# Antibody Fv mutants against a Clostridium YozE SAM-like domain

The antibody Fv covered a surface formed by two helices and the loop between them on a YozE SAM-like domain-containing protein from Clostridium. All structures and binding outcomes described here were computed rather than measured. Residues are numbered sequentially along each chain, not by an antibody numbering scheme.

Target sequence: MNRIILVDEKTTFRQWIVKSYLDNNPRGDLARDVLKDVNFPNTHDYSEMVDYLRYKKACKEAMDVFRSSYRTFAKLKGLD

Starting design, the first lead: VH: QVQLVQSGGEVKKPGASVKVSCKASGYTITDYSTSWVRQAPGQGLEWMGWIYKRIDDDNYEQKFQGRVTMTTDTSTGTAYMELRSLTSDDTAVYYCARGDITGLSGIDIWALDVWGQGTTVTVSS VL: DIQLTQSPDSLAVSLGERATINCKSSQSLYQRSYKRSALAWYQQKPGQPPKLLIYWASTRASGVPDRFSGSGSGTDFTLTISSLQAEDVAVYYCQQSLTKSWTFGGGTKVDIK

Backbone model:
């Protein structure tokens, strides 16, 4: 068993990612951006978050970080 | 004005628990982290952990895992730190302190900018 | 955990002279997004809580006299009091905020010679 704490099924990506707010890497950059953005969707809907980031004109690097971070989140919830 | 006011000093016996309060005035307590730092007589500062209620993030130093609980009563703007299973090694002044680590207040200080006056906890048999 | 080592443990400095306090980190405190090191300095006078002096290694907190300055980056940091005053007698602590497990240095006691 991996010692990573499993993510509660009610936890959204927004709620999960903001806890990385001190990470000294691109995921931490995303976390800080999301934390400061009250309009970032608090939802279980992946497509809604992608649509929001496209609306905000997120660059390729930011979108790549989002997709990578979401993949980790989904793994911890057992969705992947 | 921004301030943190702590509850009064306490004398405890080994094995007991203590709960220290820290009332915030002049700011919204959930917009900042609240750290707890203790200082044993003649010793340096020891960070115990924090609570950042806005995102339900609490983080305890490994030494205190299982013995400490940090909470926030948002209706009164009061933070609490409870330390259980006290020993004489827990005799110290306990401080609460505010941290701005996310810039929600407009400044990313990443430090403890406002401190309470301290609460002396004495553990003696 | 990131360990902070302060030196010296204590020093005595004549009024009006320069006091220099060093803090060394076991690993780099450089924060890539802020392009600064996550290092703070505190002053603690007897019977009082600590007071924030410097954050982000070199930024003075509000109300802190300009005789206090911080410098350094990465792993090696310095707090300088350019002209020591009587009210500067205190213990000084460095503190890192790079990770969620914040740590303090052991402290440096500054006295008047």
């Amino acid at each position: 068993m991996n010692r990573i704490i499993l993510v509660d099924e009610k936890t959204t990506f927004r709620q999960w990612i903001v806890k990385s707010y001190l990470d000294n890497n691109p995921r931490g950059d995303l976390a800080r951006d999301v934390l400061k953005d009250v309009n970032f969707p608090n939802t279980h809907d992946y497509s809604e978050m992608v649509d929001y980031l496209r609306y905000k004109k997120a660059c390729k690097e930011a979108m790549d970080v989002f997709r990578s971070s979401y993949r980790t989140f989904a793994k911890l919830k057992g969705l992947d | 004005q921004v301030q943190l006011v702590q509850s009064g000093g306490e004398v405890k016996k080994p094995g007991a628990s203590v709960k220290v309060s820290c009332k915030a005035s002049g700011y919204t307590i959930t917009d900042y982290s609240t750290s707890w730092v203790r200082q044993a007589p003649g010793q340096g500062l020891e960070w115990m952990g924090w609570i950042y209620k806005r995102i339900d993030d609490d983080n305890y130093e490994q030494k205190f895992q299982g013995r400490v609980t940090m909470t926030t009563d948002t209706s009164t703007g009061t933070a609490y730190m409870e330390l259980r299973s006290l020993t004489s090694d827990d005799t110290a002044v306990y401080y609460c302190a505010r941290g701005d680590i996310t810039g929600l207040s407009g400044i990313d200080i990443w430090a403890l900018d406002v401190w309470g006056q301290g609460t002396t906890v004495t553990v003696s048999s | 955990d990131i360990q902070l080592t302060q030196s010296p443990d204590s020093l005595a400095v004549s009024l009006g002279e320069r006091a220099t306090i060093n803090c060394k980190s076991s690993q780099s405190l450089y924060q890539r997004s802020y392009k600064r090191s996550a290092l703070a300095w505190y002053q603690q006078k007897p019977g009082q809580p600590p007071k924030l002096l410097i954050y982000w290694a070199s930024t003075r907190a509000s109300g802190v006299p300009d005789r206090f300055s911080g410098s350094g980056s990465g792993t090696d940091f310095t707090l300088t009091i350019s002209s020591l005053q009587a009210e500067d007698v205190a213990v000084y602590y460095c503190q890192q905020s790079l990770t969620k497990s914040w740590t303090f240095g052991g402290g440096t006691k500054v006295d008047i010679k």

## Heavy Y52A + light R32K

Heavy Tyr52, in CDR-H2, packed against target Tyr21. Light Arg32, in CDR-L1, lay along target Asn24, Asn25 and Pro26 and formed a salt bridge with Asp29. The mutant ranked worse than the starting design. Ala52 made no lasting contact, Lys32 retained only Asn24, and heavy Asp57 lost its hydrogen bond to Tyr21. Either shortened side chain could have been responsible.

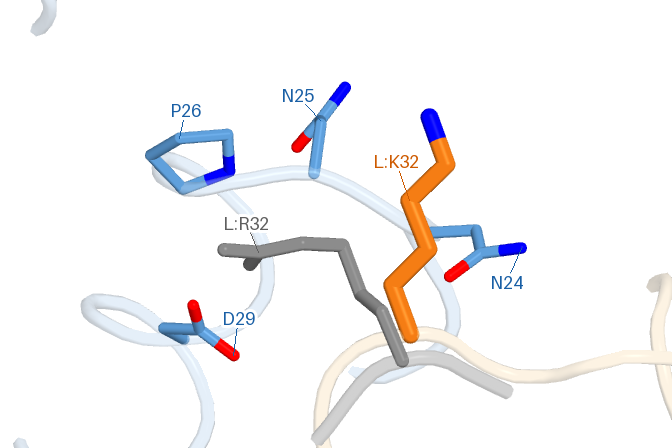
Light R32K near target Asn24, Asn25, Pro26 and Asp29, with the old side chain gray, the new one orange and target residues blue. Here and below, any dashes link polar atoms that lie close in one sampled model; the description keeps to bonds found in a majority of the models.

## Heavy Y52F + heavy T102M

Heavy Tyr52 rested on target Tyr21, while heavy Thr102, in CDR-H3, only grazed Tyr21, Leu35 and Lys36. The pair was predicted to be advantageous, and this mutant became the current lead. Phe52 kept Tyr21 and added Leu35, against which Met102 also packed. Two less polar side chains probably suited this leucine, although their contributions were not separated.

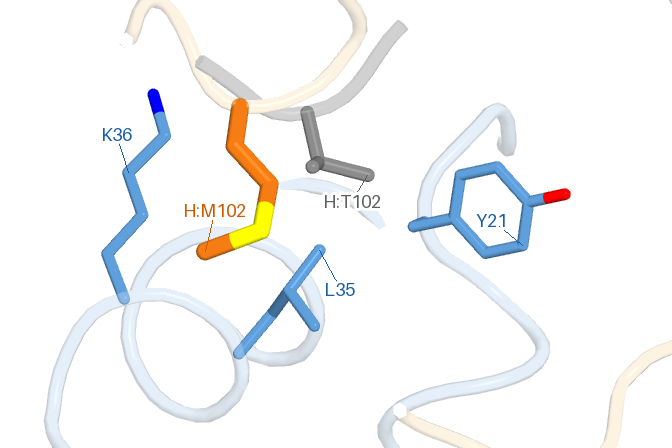
Heavy T102M with target Tyr21, Leu35 and Lys36.

## Heavy D56G + light Y34G

Heavy Asp56 made marginal contact with target Lys19, and light Tyr34 packed on target Arg32. The mutant scored far below the current lead. Gly34 no longer held Arg32, and several binder contacts with Lys19 and Tyr21 disappeared. Besides removing a ring, the glycines may have loosened their loops.

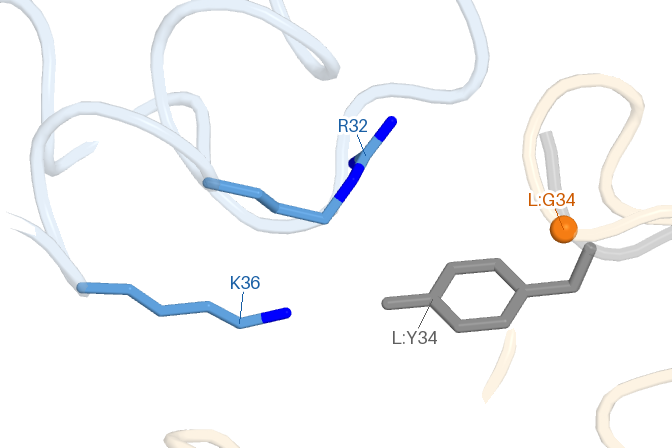
Light Y34G with target Arg32 and Lys36.

## Heavy S33T + light R32Y

Heavy Ser33, in CDR-H1, had no persistent target contact. In the current lead, light Arg32 made only a backbone hydrogen bond to target Asn24. This mutant ranked better and took over as lead. Tyr32 kept the bond and also packed on Asn24, plausibly offering a firmer surface than a flexible arginine. Thr33 remained out of contact, but an indirect benefit could not be excluded.

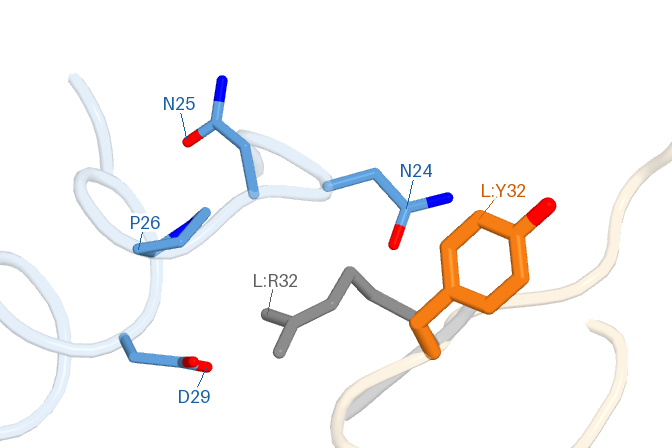
Light R32Y with target Asn24, Asn25, Pro26 and Asp29.

## Heavy D108E + light Q31H

Heavy Asp108 formed a salt bridge with target Lys36, and light Gln31 packed on and hydrogen-bonded to target Asn24. By the score, the mutant was inferior to the current lead. Both replacements preserved these interactions, but light Ser33 lost its hydrogen bond to target Arg32, suggesting a small shift in CDR-L1.

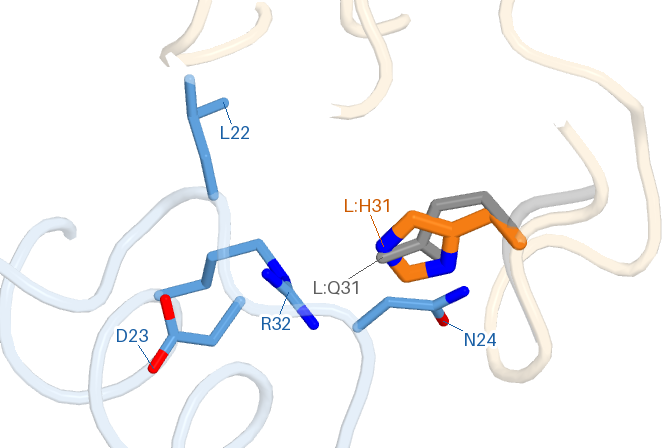
Light Q31H with target Leu22, Asp23, Asn24 and Arg32.

## Heavy I101V + light Q31H

Heavy Ile101 packed on target Tyr21, and light Gln31 engaged Asn24 as before. The combination ranked worse. Val101 and His31 kept their partners, yet light Tyr32 stopped packing on Asn24, and the bond from light Ser33 to target Arg32 was again absent. The rigid histidine, common to both mutants, may have fitted the loop less well than glutamine.

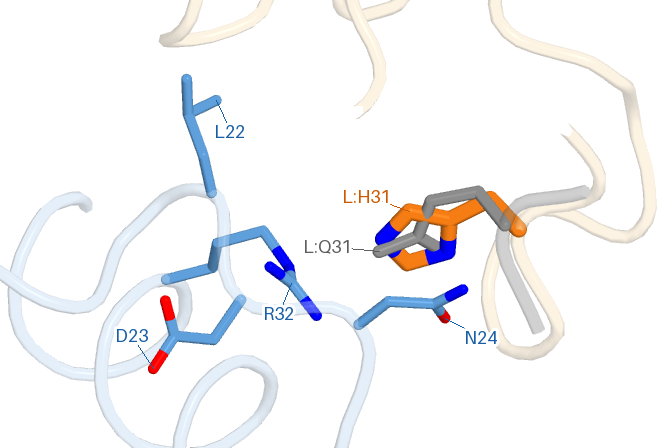
Light Q31H with target Leu22, Asp23, Asn24 and Arg32.

## Heavy R54L + heavy I55W

In CDR-H2, heavy Arg54 brushed target Leu35 and Val38, while heavy Ile55 packed against Val18, Lys19 and Tyr21. These mutations were predicted to be severely damaging. The complex could not be modelled reliably, so no new contacts were assigned. Tryptophan may have been too bulky for the space that isoleucine filled.

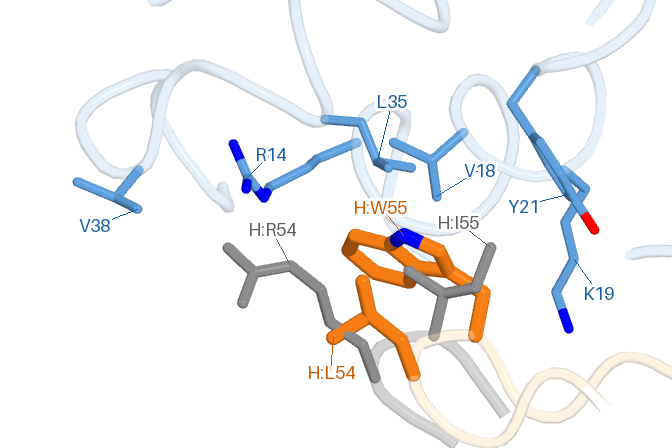
Heavy I55W + heavy R54L with target Arg14, Val18, Lys19, Tyr21, Leu35 and Val38.

## Heavy I55W + light K100W

Heavy Ile55 lay against target Val18, Lys19 and Tyr21. Light Lys100, in CDR-L3, hydrogen-bonded to the Lys19 backbone and packed on Tyr21 and Leu22, although it sat near the like-charged target Arg3. The mutant scored far below the current lead and had no dependable placement on the target. The recurrence of Trp55 supported crowding as a cause, though replacing the lysine may also have contributed.

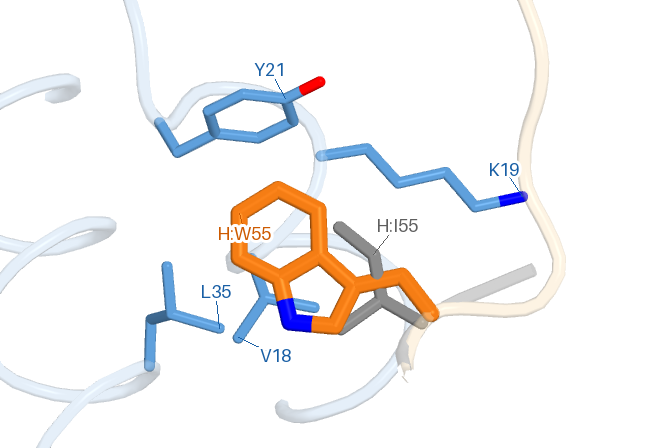
Heavy I55W laid onto the earlier design's pose, with target Val18, Lys19, Tyr21 and Leu35.

## Heavy F52Y + heavy M102D

Heavy Phe52 spanned target Tyr21 and Leu35, and heavy Met102 packed on Leu35. The mutant ranked below the current lead. The restored Tyr52 reached only Tyr21, while Asp102 still touched Leu35. A carboxylate is costly to bury against a leucine, so the result was consistent with a preference for nonpolar partners there.

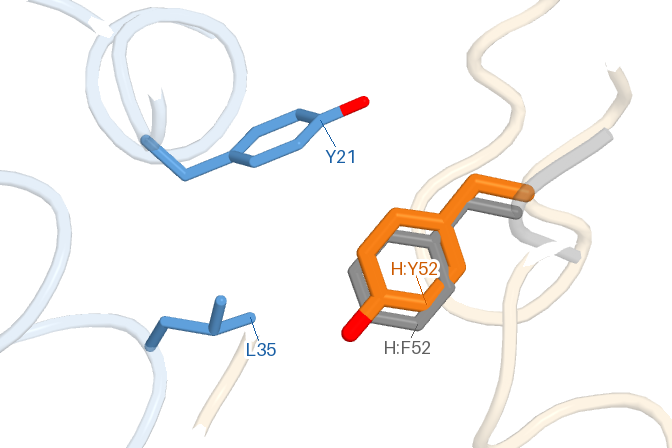
Heavy F52Y with target Tyr21 and Leu35.

## Light Y32N + light L98V

Light Tyr32 packed on target Asn24 and bound it through a backbone hydrogen bond, whereas light Leu98 skimmed Leu22 and Asn24. The pair was predicted to be tolerated, scoring about level with the current lead, which was retained. Asn32 kept only the backbone bond, and Val98 grazed Leu22. Heavy Trp50, light Gln31 and light Ser33 lost hydrogen bonds to the target, so the contacts did not explain the even result. It also cautioned against blaming the Ser33 bond for earlier declines.

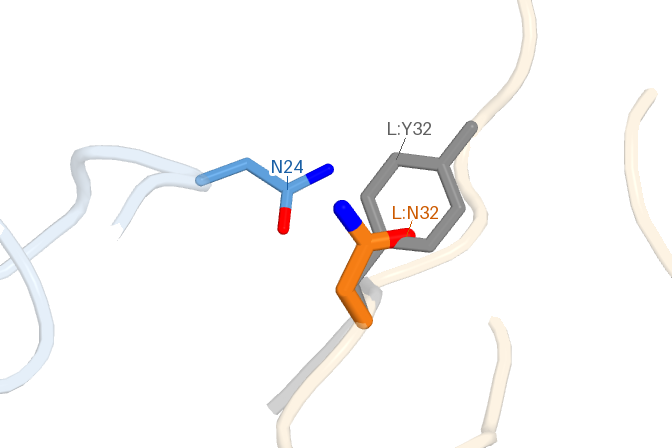
Light Y32N with target Asn24.

## Heavy D57S + heavy N59Y

Heavy Asp57 packed on target Lys19 and hydrogen-bonded to Tyr21, while heavy Asn59 made no regular contact. The mutant was far inferior by the score, and its binding mode was unresolved. Serine is shorter and uncharged and may have failed to hold Tyr21, although the larger Tyr59 could also have interfered.

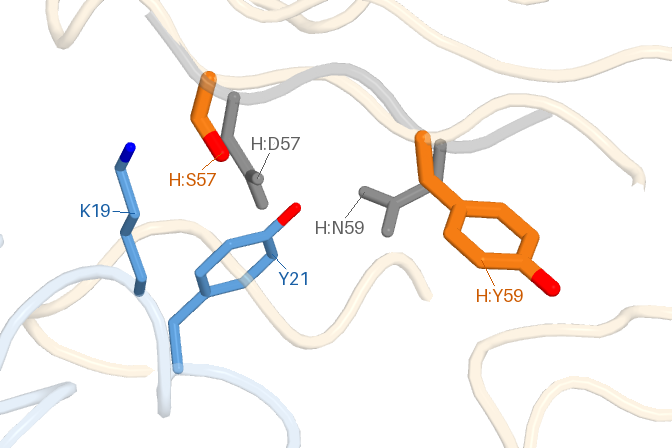
Heavy D57S + heavy N59Y laid onto the earlier design's pose, with target Lys19 and Tyr21.

## Heavy D57N + heavy W110Y

Heavy Asp57 contacted target Lys19 and Tyr21, and heavy Trp110, in CDR-H3, covered Leu22. This mutant ranked far worse, with no trustworthy model of the complex. Asparagine resembles aspartate in shape but, like serine, lacks its charge, suggesting that the carboxylate mattered. Reduced cover of Leu22 was another possible cause.

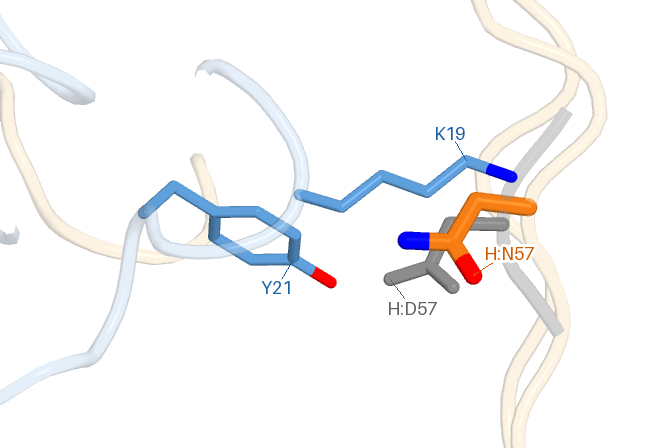
Heavy D57N laid onto the earlier design's pose, with target Lys19 and Tyr21.

## Heavy F52L + light S97D

Heavy Phe52 touched both target Tyr21 and Leu35, and light Ser97 lay at the edge of Leu22. The mutations were predicted to be damaging. Leu52 kept only Tyr21, and Asp97 made no sustained contact. Hydrophobicity alone seemed insufficient at heavy position 52 without the reach of the phenyl ring.

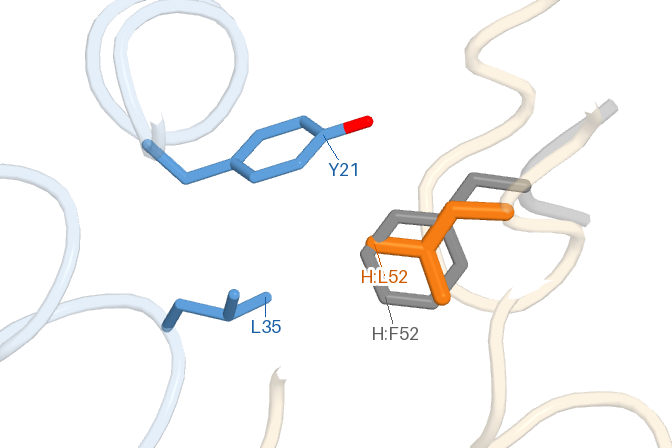
Heavy F52L with target Tyr21 and Leu35.

## Light S33E + light L98F

Light Ser33 hydrogen-bonded to both target Asp29 and Arg32, and light Leu98 lightly touched Leu22 and Asn24. The mutant scored below the current lead. Glu33 formed a salt bridge with Arg32 but also pressed against the like-charged Asp29. Phe98 packed on Asn24, and light Tyr32 gained contacts with Asn25 and Asp29, while heavy Trp50 lost its bond to Tyr21 and heavy Ile55 left Lys19. Charge repulsion and these losses may have outweighed the gains.

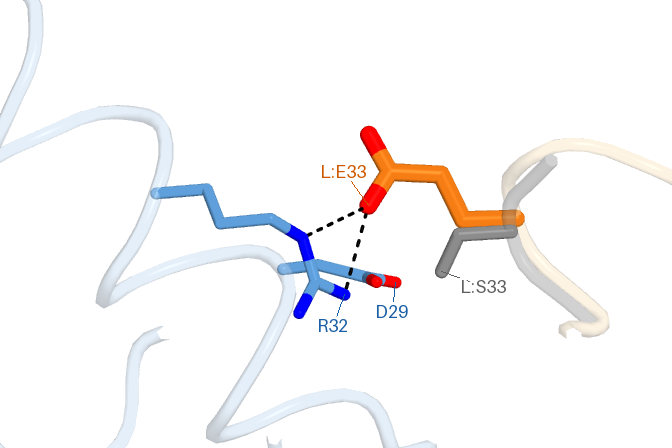
Light S33E with target Asp29 and Arg32.

## Heavy F52L + heavy D56V

Heavy Phe52 bridged target Tyr21 and Leu35, while heavy Asp56 only just reached Lys19. The mutant ranked far below the current lead. Leu52 again missed Leu35, Val56 remained marginal, and heavy Ile55 lost Lys19. Both mutants lacking Asp56 fell steeply, so it may have supported the shape of CDR-H2 despite its slight target contact.

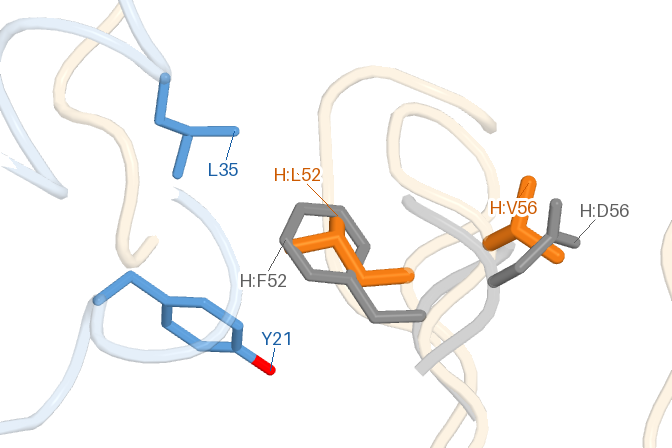
Heavy F52L + heavy D56V with target Tyr21 and Leu35.

## Final design

The best design carried heavy S33T + Y52F + T102M and light R32Y. It ranked far better than the start, and its predicted interface was moderately confident.

Final sequence: VH: QVQLVQSGGEVKKPGASVKVSCKASGYTITDYTTSWVRQAPGQGLEWMGWIFKRIDDDNYEQKFQGRVTMTTDTSTGTAYMELRSLTSDDTAVYYCARGDIMGLSGIDIWALDVWGQGTTVTVSS VL: DIQLTQSPDSLAVSLGERATINCKSSQSLYQYSYKRSALAWYQQKPGQPPKLLIYWASTRASGVPDRFSGSGSGTDFTLTISSLQAEDVAVYYCQQSLTKSWTFGGGTKVDIK

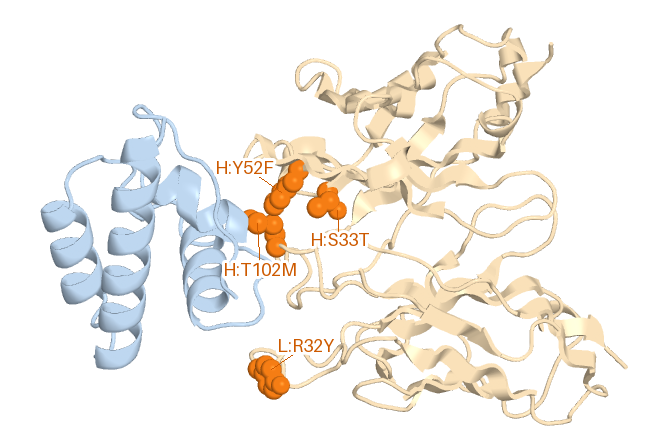
The whole final complex, with the target pale blue, the binder pale orange and side chains that differ from the start as orange spheres.

## What the predictions favored

Target Tyr21 and Leu22 were the center of the modelled interface, enclosed by heavy Trp50, Phe52, Ile55, Ile101 and Trp110 and light Lys100, with heavy Asp57 hydrogen-bonding to Tyr21. The predictions favored extending this nonpolar cover to Leu35 with phenylalanine at heavy 52 and methionine at heavy 102.

Polar contacts lined the rim. Heavy Asp108 paired with target Lys36, and light residues 30 to 32 held Asn24, with glutamine favored at 31 and some latitude at 32. A small neutral serine at light 33 suited the opposite charges of target Asp29 and Arg32, and light Tyr34 covered that arginine.

The predictions argued against tryptophan at heavy 55, replacing heavy Asp56 or Asp57, glycine at light 34, and acidic side chains facing target Leu35 or Asp29. Because every mutant carried two mutations, each single-position preference remained an inference.